The target is the uncharacterized protein MJ1408 from Methanocaldococcus jannaschii.

Target sequence: MSREANPFKKMPTILMPDELMAKALRRGEKVANEMRQKELPWLLKARFVEEHKVRTIASVVADNLQKVIDKTPPVRKLPKFYQEMVEVLVGIDDFKKSMGAFKWASELVRKLGNEYARKIRKARTPQQAGKLRKEFVGRVKSILEQIHPEMAFVAVAREKLKDLPTFKDLPTVVIAGYPNVGKSTLLKKLTGADVEINSYPFTTKGINVGYIGEIQMVDTPGLLDRPLYERNDIELQAILALNYLANLILFIIDASEFCGYTIEEQINLLKEIKDLFKAPIVVAINKIDLVDEERVKEIEEKLKEVGIEEILKISADKDIGLDELKERLKKIAIKEFLKDKDAENKELEC

Starting nanobody, numbered sequentially rather than by an antibody scheme: QVQLVESGGGLVQAGGSLRLSCAASGFTFSSYDMAWFRRAPGKEREFVAAISTSGGSTFYTDSVKGRFTISRDHAKNTVSLQMNSLRPEDTAVYYCAAEIGWLPDEYLHTSEYDYWGQGTRVTVSA

A model of the two together, with the target as the first chain:
Amino acid sequence: MSREANPFKKMPTILMPDELMAKALRRGEKVANEMRQKELPWLLKARFVEEHKVRTIASVVADNLQKVIDKTPPVRKLPKFYQEMVEVLVGIDDFKKSMGAFKWASELVRKLGNEYARKIRKARTPQQAGKLRKEFVGRVKSILEQIHPEMAFVAVAREKLKDLPTFKDLPTVVIAGYPNVGKSTLLKKLTGADVEINSYPFTTKGINVGYIGEIQMVDTPGLLDRPLYERNDIELQAILALNYLANLILFIIDASEFCGYTIEEQINLLKEIKDLFKAPIVVAINKIDLVDEERVKEIEEKLKEVGIEEILKISADKDIGLDELKERLKKIAIKEFLKDKDAENKELEC
Amino acid sequence: QVQLVESGGGLVQAGGSLRLSCAASGFTFSSYDMAWFRRAPGKEREFVAAISTSGGSTFYTDSVKGRFTISRDHAKNTVSLQMNSLRPEDTAVYYCAAEIGWLPDEYLHTSEYDYWGQGTRVTVSA
Repeated sequence: MSREANPFKKMPTILMPDELMAKALRRGEKVANEMRQKELPWLLKARFVEEHKVRTIASVVADNLQKVIDKTPPVRKLPKFYQEMVEVLVGIDDFKKSMGAFKWASELVRKLGNEYARKIRKARTPQQAGKLRKEFVGRVKSILEQIHPEMAFVAVAREKLKDLPTFKDLPTVVIAGYPNVGKSTLLKKLTGADVEINSYPFTTKGINVGYIGEIQMVDTPGLLDRPLYERNDIELQAILALNYLANLILFIIDASEFCGYTIEEQINLLKEIKDLFKAPIVVAINKIDLVDEERVKEIEEKLKEVGIEEILKISADKDIGLDELKERLKKIAIKEFLKDKDAENKELEC
Repeated sequence: QVQLVESGGGLVQAGGSLRLSCAASGFTFSSYDMAWFRRAPGKEREFVAAISTSGGSTFYTDSVKGRFTISRDHAKNTVSLQMNSLRPEDTAVYYCAAEIGWLPDEYLHTSEYDYWGQGTRVTVSA
């Protein structure tokens, strides 16, 4: 399954009961006016006009509801990233129940339309035909009001889901670390171009996406730049959806502590990320130009104690160690990406 | 259940002709405007032709006027597109679409049609 497209961008605008009913009644009256032009005996014309009005109203309502279902992919067939986002932002069970309500209403309105059309064909007076059509309209309105909560739920869900980020299906490195450790500078130096800003839940800064050739680099301001234990469960689940995107995590440590966080605080954040993410972690010790070599060795030993084996020593500002970092990131990210592709192919074969 | 099923697509040389057909079921055919849209490789769907509920009004995009003819048959619940003097730029997947009642300024846009067929491919070789 592709990770490049947000499957919810194609969802249609969700009409509320009064809006959908108004659309249906307008379309029914247009058809009725056209039918009134036919040269037919008085009673037969009344039956003909009212029958076509009922069939038109039924079709507009039922088809609009069905269109929402048809343009919304089944959640269980989505890439895991989007499945997790649906659960976090709206709830999969409630979303499925609401789609079921749309289907139920669509089928019922279609059934009633056929039933009332048949009754109207047997009406003995124009007044009886009109009364049957009015009764049908009343029942359709009642059905729409019965599913009004589900219609409102799907409308809110659409607004939450339509702006989810779209990522390319490429080897992906997610950058983490406290604010001011040099993440933005490093991203700019590694990618050499302006980054794209994409929205992501629970951050007003969005996410920054850049590229090193065919490697997708993702900087996550407001997401992986503060302690995860401070997040409520919903925010944390949205952050952990990045597990389905990241092939590699690049964690940046500021050796100088100029960022305002001690090395211990920075390593505690690293531990939280290591515990919660499946991707391998590369640590870059940044700003080595601002500290002595003994300090860097001390930091490196602390990192090894917590189980980090991939450690690079850099200065983004001074262009130290960036070529080696770039090559290491490419090698690991491509390797992990290919492993994920092999696992996906094996899963599809089963 | 509403179904629109297109047929008649295929491979044809430039200057040739094809007739597309769309069989409609699951709704009152006489209450619907019918249209043909097409999607060329790498492009979005574009309007080709439309026909009113009664068949009294037809509309065409400029690039097909005089070459394509839309018609409908209420007895068979079908709409057809006769395509003459075909050009390589007519290569596309052609879709049948349906919408309840015709509004003059709404027939050109994909968003105004609720029902769509799966499409039939037309390839025009040079």

Every structure and outcome described here is computed, not measured.

## Variant 1

Q: The starting nanobody has no reliable predicted placement on the target, so its contacts are unknown. What do S31T in CDR1 and E99D, W102I and E106D in CDR3 do?

A: The calculation rates both designs equally poorly. Shortening two acids and exchanging the other side chains produces no defined interface, and the start remains the reference.

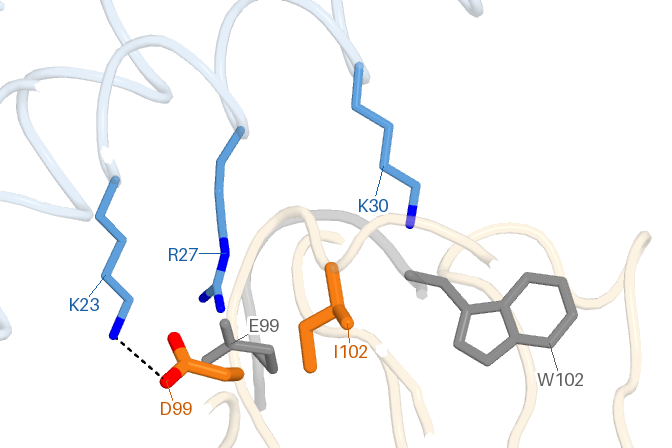
E99D and W102I are shown with target K23, R27 and K30, with old side chains gray, new ones orange and target residues blue. The close-ups each come from a single predicted structure, whose polar contacts are dashed; some don't hold up in repeat predictions, and the text doesn't count them.

## Variant 2

Q: Again with no known contacts to lose, how does the binder fare with S31W and Y32H in CDR1 and L103Q in CDR3?

A: It fares just as poorly, and the reference stays. The placement is still uncertain, so no contacts can explain the result.

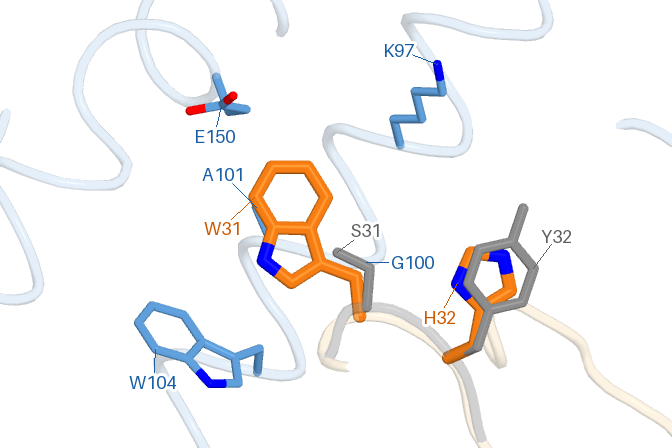
S31W and Y32H appear with target K97, G100, A101, W104 and E150, with the old binder overlaid on the new pose.

## Variant 3

Q: What follows from S31R and D33E in CDR1, T53W in CDR2 and L103T in CDR3, all at positions without established contacts?

A: This variant is strongly favored by the calculation and becomes the reference. Binder R31 forms a salt bridge with target E19 and a hydrogen bond to the backbone of target I14. Binder E33 hydrogen-bonds to target T13, W53 grazes target T13, R158 and E159, and T103 rests against target K67. Arginine's reach and charge plausibly help anchor CDR1, but no single mutation can take the credit.

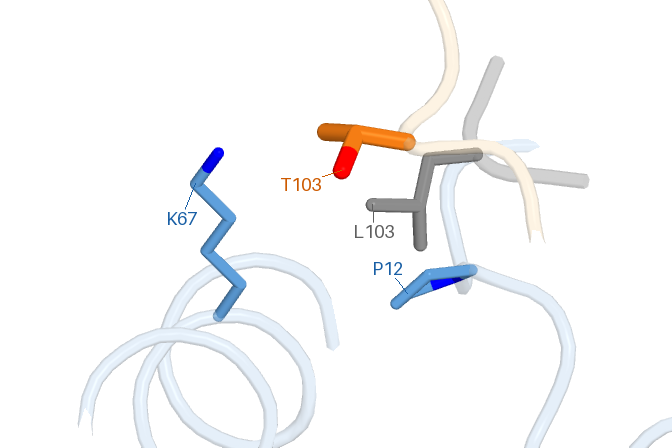
L103T is shown with target P12 and K67, with the old binder overlaid on the new pose.

## Variant 4

Q: In CDR2, S54 brushes target K162 and S57 has no stable contact. In CDR3, E112 makes a backbone hydrogen bond to target R27. What do S54Y, S57D and E112Y do?

A: Together they are predicted to be harmless but no improvement, so the reference stands. Y54 and D57 engage no more than their predecessors, and Y112 keeps the backbone bond, which needs no particular side chain. The binder's W102 backbone gains a hydrogen bond to target T13 while E33 loses its own, and E99 and I100 lose contacts with target K23. These shifts may offset one another.

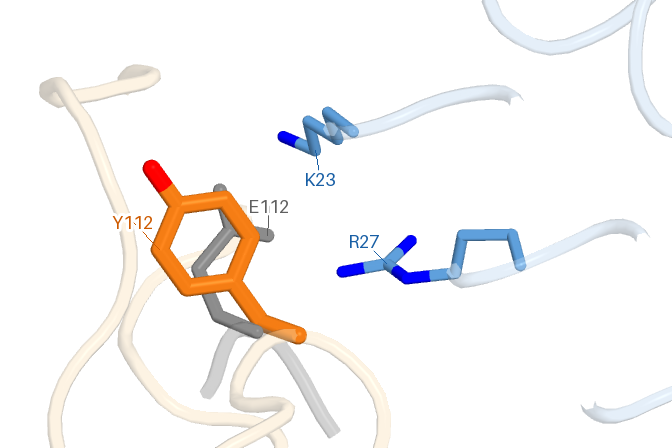
E112Y is drawn beside target K23 and R27.

## Variant 5

Q: Binder E33 hydrogen-bonds to target T13, S57 has no partner, and W102 in CDR3 lightly touches target P12 and T13. What is the effect of E33D, S57D and W102Y?

A: The set is disfavored by the calculation and is dropped. Neither aspartate holds a contact, while Y102 bonds to target T13 through its backbone. Binder W53, T103 and E106 gain contacts, but I100 and G101 lose their backbone bonds to target K23. The smaller ring may seat CDR3 differently, though its effect is not isolated.

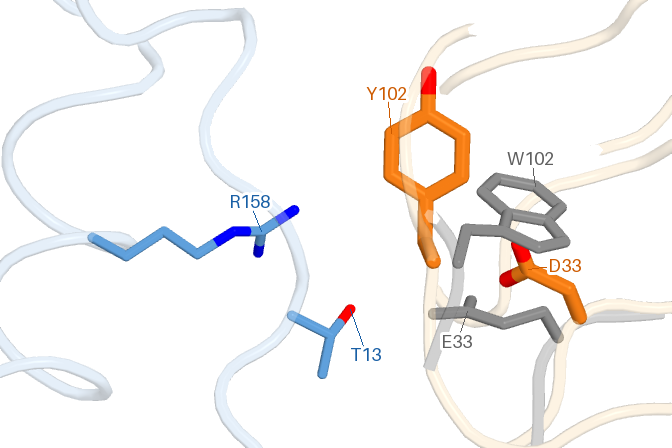
W102Y and E33D appear with target T13 and R158.

## Variant 6

Q: Binder E33 bonds to target T13, S57 is unengaged, and the E112 backbone bonds to target R27. What happens with E33D, S57D and E112Y?

A: These mutations are predicted to be slightly helpful, giving a new reference. Neither aspartate has a lasting contact, but binder W53 now lies against target T13 and hydrogen-bonds to it. Y112 retains the backbone bond, while G101 loses its bond to target K23. The closer fit of W53 may explain the gain. Variant 5 shares both aspartates, which casts suspicion on its W102Y.

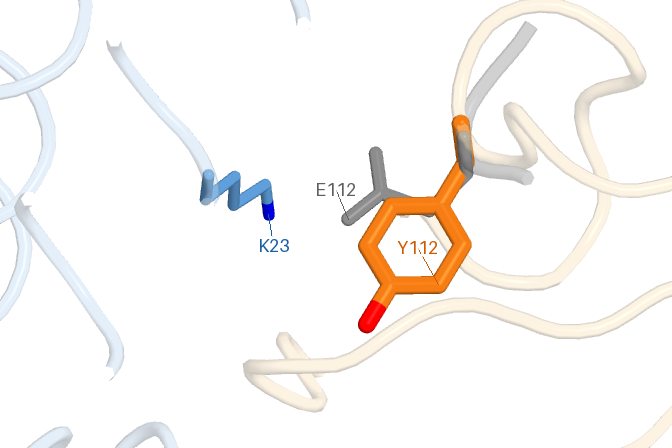
E112Y is shown near target K23.

## Variant 7

Q: Y32 in CDR1 skims target R26, while binder D33 and S54 have no stable contacts. How do Y32W, D33E and S54E fare?

A: The prediction is essentially unchanged, and the reference is kept. None of the new residues engages the target steadily. Binder W102 gains contacts with target P12 and T13, and P104 with target K71. Those gains may be cancelled as W53 leaves target T13 and E99 loses a salt bridge to target K23.

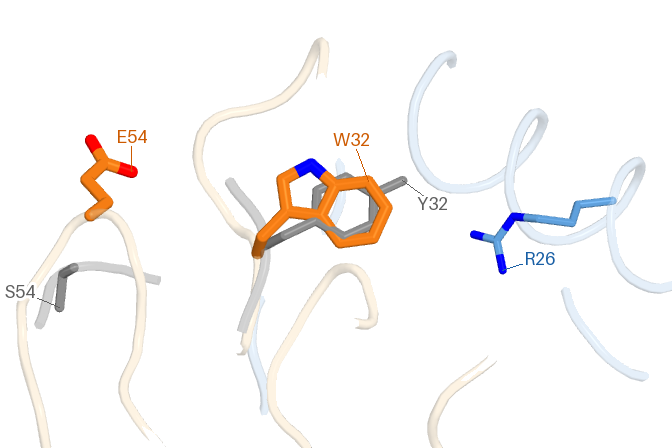
S54E and Y32W are drawn with target R26.

## Variant 8

Q: I100 in CDR3 sits against target L15 and E19, and its backbone bonds to target K23. What does I100L do alongside D33E and S54E, two mutations at unengaged positions?

A: The calculation slightly disfavors this variant, so it is set aside. L100 still meets target L15 and E19 but loses the backbone bond. Binder E33 stays free, while E54 forms salt bridges with target R158 and K162 close to the like-charged E159. Binder W102 and P104 gain contacts, and T103 leaves target K67. Leucine's different branching may fit less well, and repulsion may offset the new bridges.

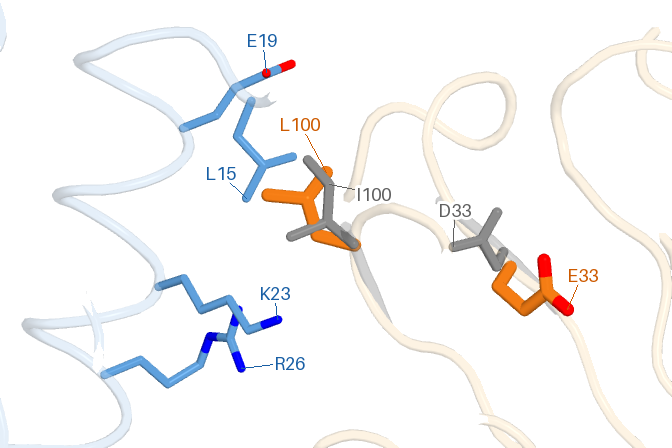
I100L and D33E appear with target L15, E19, K23 and R26.

## Variant 9

Q: Binder D33, S54 and the CDR3 residue H109 all lack lasting target contacts. What comes of D33E, S54E and H109P?

A: The combination is predicted to be very harmful and is discarded. E33 and P109 have no steady partners, and E54 lies near the negative charge of target E159. Binder W53 and I100 lose hydrogen bonds, although W102 gains one and D105 pairs with target K10. Since variants 7 and 8 carry both glutamates at little or no cost, proline is the likeliest cause, perhaps because its rigid backbone distorts CDR3.

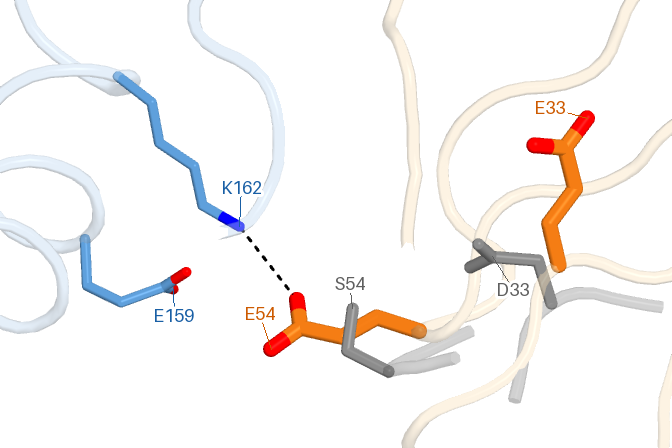
S54E and D33E are shown with target E159 and K162.

## Variant 10

Q: Binder D33, S54 and G55 make no stable contacts, and the Y112 backbone bonds to target R27. What do D33E, S54E, G55S and Y112F do?

A: Slightly favored by the calculation, this variant becomes the reference. E33 and E54 remain free, S55 grazes target K162, and F112 keeps the backbone bond. Binder D57 gains a salt bridge to target K162, and W102 settles on target P12 with a backbone bond to T13. These gains may outweigh W53's lost contacts with target T13 and I100's lost bond to target K23, but the responsible mutation is unclear.

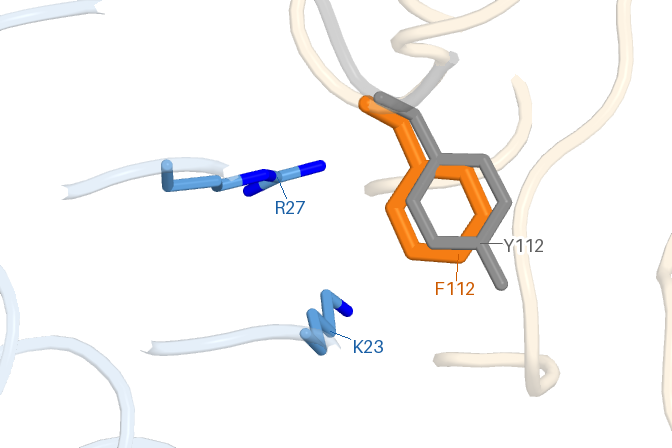
Y112F is drawn beside target K23 and R27.

## Variant 11

Q: In CDR3, P104 nestles against target K10, P12 and K71. D114 lies against target R26 and R27 and forms salt bridges with both, while Y115 touches and hydrogen-bonds to target R26. What follows from P104L, D114F and Y115D?

A: They are predicted to be harmful, and the reference holds. L104 retains only target K10. F114 contacts target R26, R27 and K30 but cannot pair with their charges. D115 bridges to target R26, while binder E99 loses that bridge and D57 loses its own to target K162. Poorer charge pairing and the loss of proline's compact fit could both contribute.

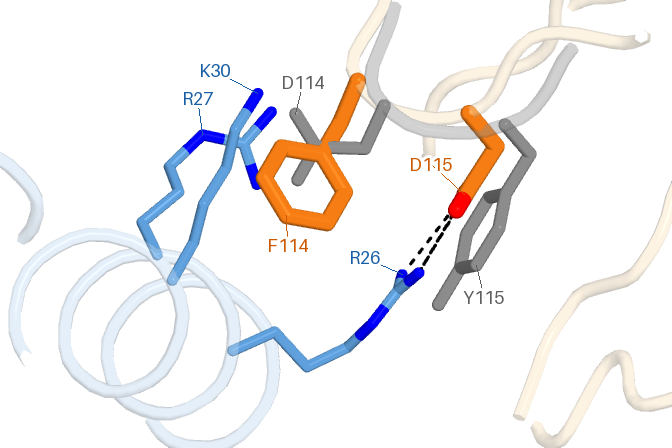
D114F and Y115D appear with target R26, R27 and K30.

## Variant 12

Q: Binder I100 now fits against target L15, E19 and K23. What does I100F do alone?

A: The calculation disfavors it, so isoleucine stays. F100 keeps target L15 and E19 but loses K23, and a new contact between binder R31 and target T13 does not compensate. Together with variant 8, this suggests that the site responds to shape as well as hydrophobicity.

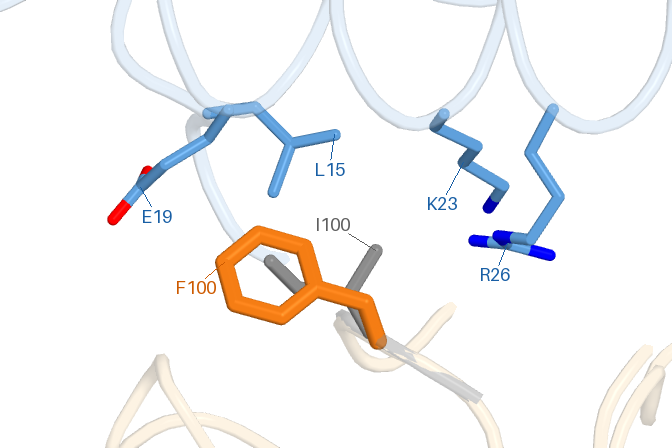
I100F is shown with target L15, E19, K23 and R26.

## Variant 13

Q: E106 in CDR3 lies along target K67 and forms a salt bridge with it. What is the effect of E106Y?

A: The mutation is predicted to be harmless, with no gain, and is not carried forward. Y106 still rests on target K67 without the salt bridge, and binder I100 loses contact with target E19. This charge pair seems dispensable, perhaps because a ring can also lie along lysine's hydrocarbon stem.

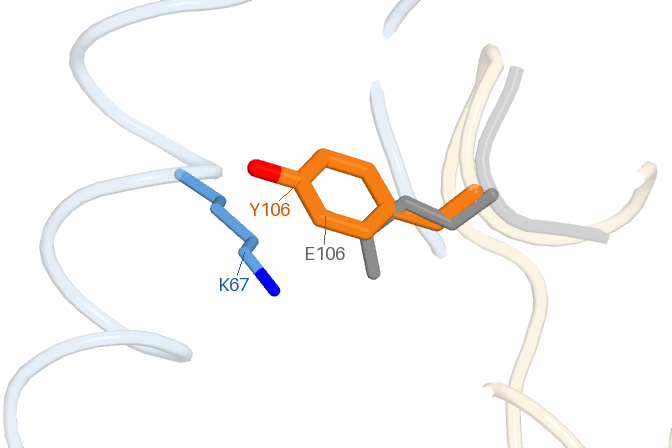
E106Y is drawn beside target K67.

## Variant 14

Q: S30 in CDR1 has no stable target contact. How does S30R fare?

A: The calculation is indifferent, and the reference is retained. R30 finds no partner either, which probably explains the small effect. Binder R31 trades its bond to target I14 for contact with T13 and L15, and binder D114 gains a salt bridge to target K30.

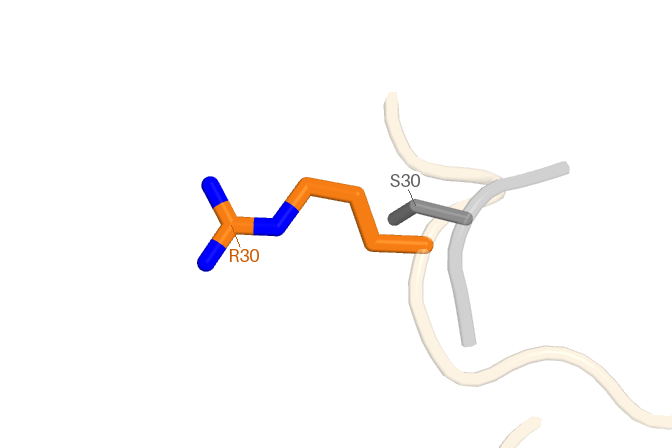
S30R is shown with no target residue close enough to draw.

## The best design and what the target wants

Variant 10 is the best overall, with a confidently predicted interface that is strongly favored over the start. It carries S31R, D33E, T53W, S54E, G55S, S57D, L103T and E112F.

Final sequence: QVQLVESGGGLVQAGGSLRLSCAASGFTFSRYEMAWFRRAPGKEREFVAAISWESGDTFYTDSVKGRFTISRDHAKNTVSLQMNSLRPEDTAVYYCAAEIGWTPDEYLHTSFYDYWGQGTRVTVSA

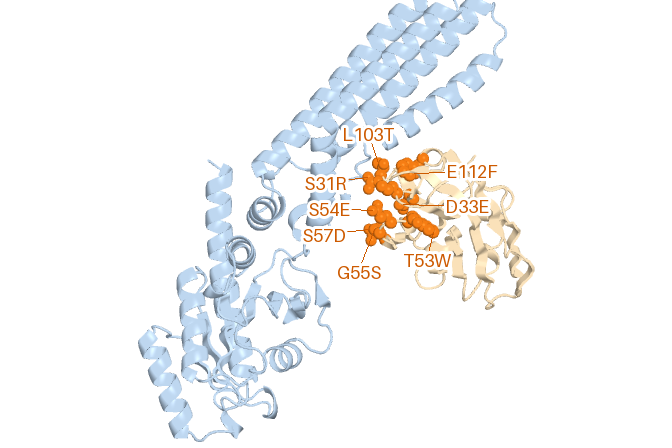
The final complex has the target in pale blue, the binder in pale orange and side chains that differ from the start as orange spheres.

The predictions favor acidic binder residues facing this largely basic surface. E99 and D114 pair with target R26 and R27, D105 with target K71, and D57 with target K162. Binder R31 supplies the opposite charge for target E19 and also reaches the backbone of target I14.

They also favor a closely fitting CDR3: isoleucine at 100 against target L15, E19 and K23, tryptophan at 102 on target P12 with its backbone bonded to T13, proline at 104 against target K10, P12 and K71, and tyrosine at 115 on target R26. Of these preferences, only that at 100 is tested by a lone mutation. Binder position 106 accepts glutamate or tyrosine, and 112, which bonds through its backbone, accepts glutamate, tyrosine or phenylalanine.

The calculation argues against phenylalanine at binder position 100. With less certainty, because the mutations come in groups, it also argues against leucine at 100, tyrosine at 102, proline at 109, and replacing P104, D114 and Y115 together.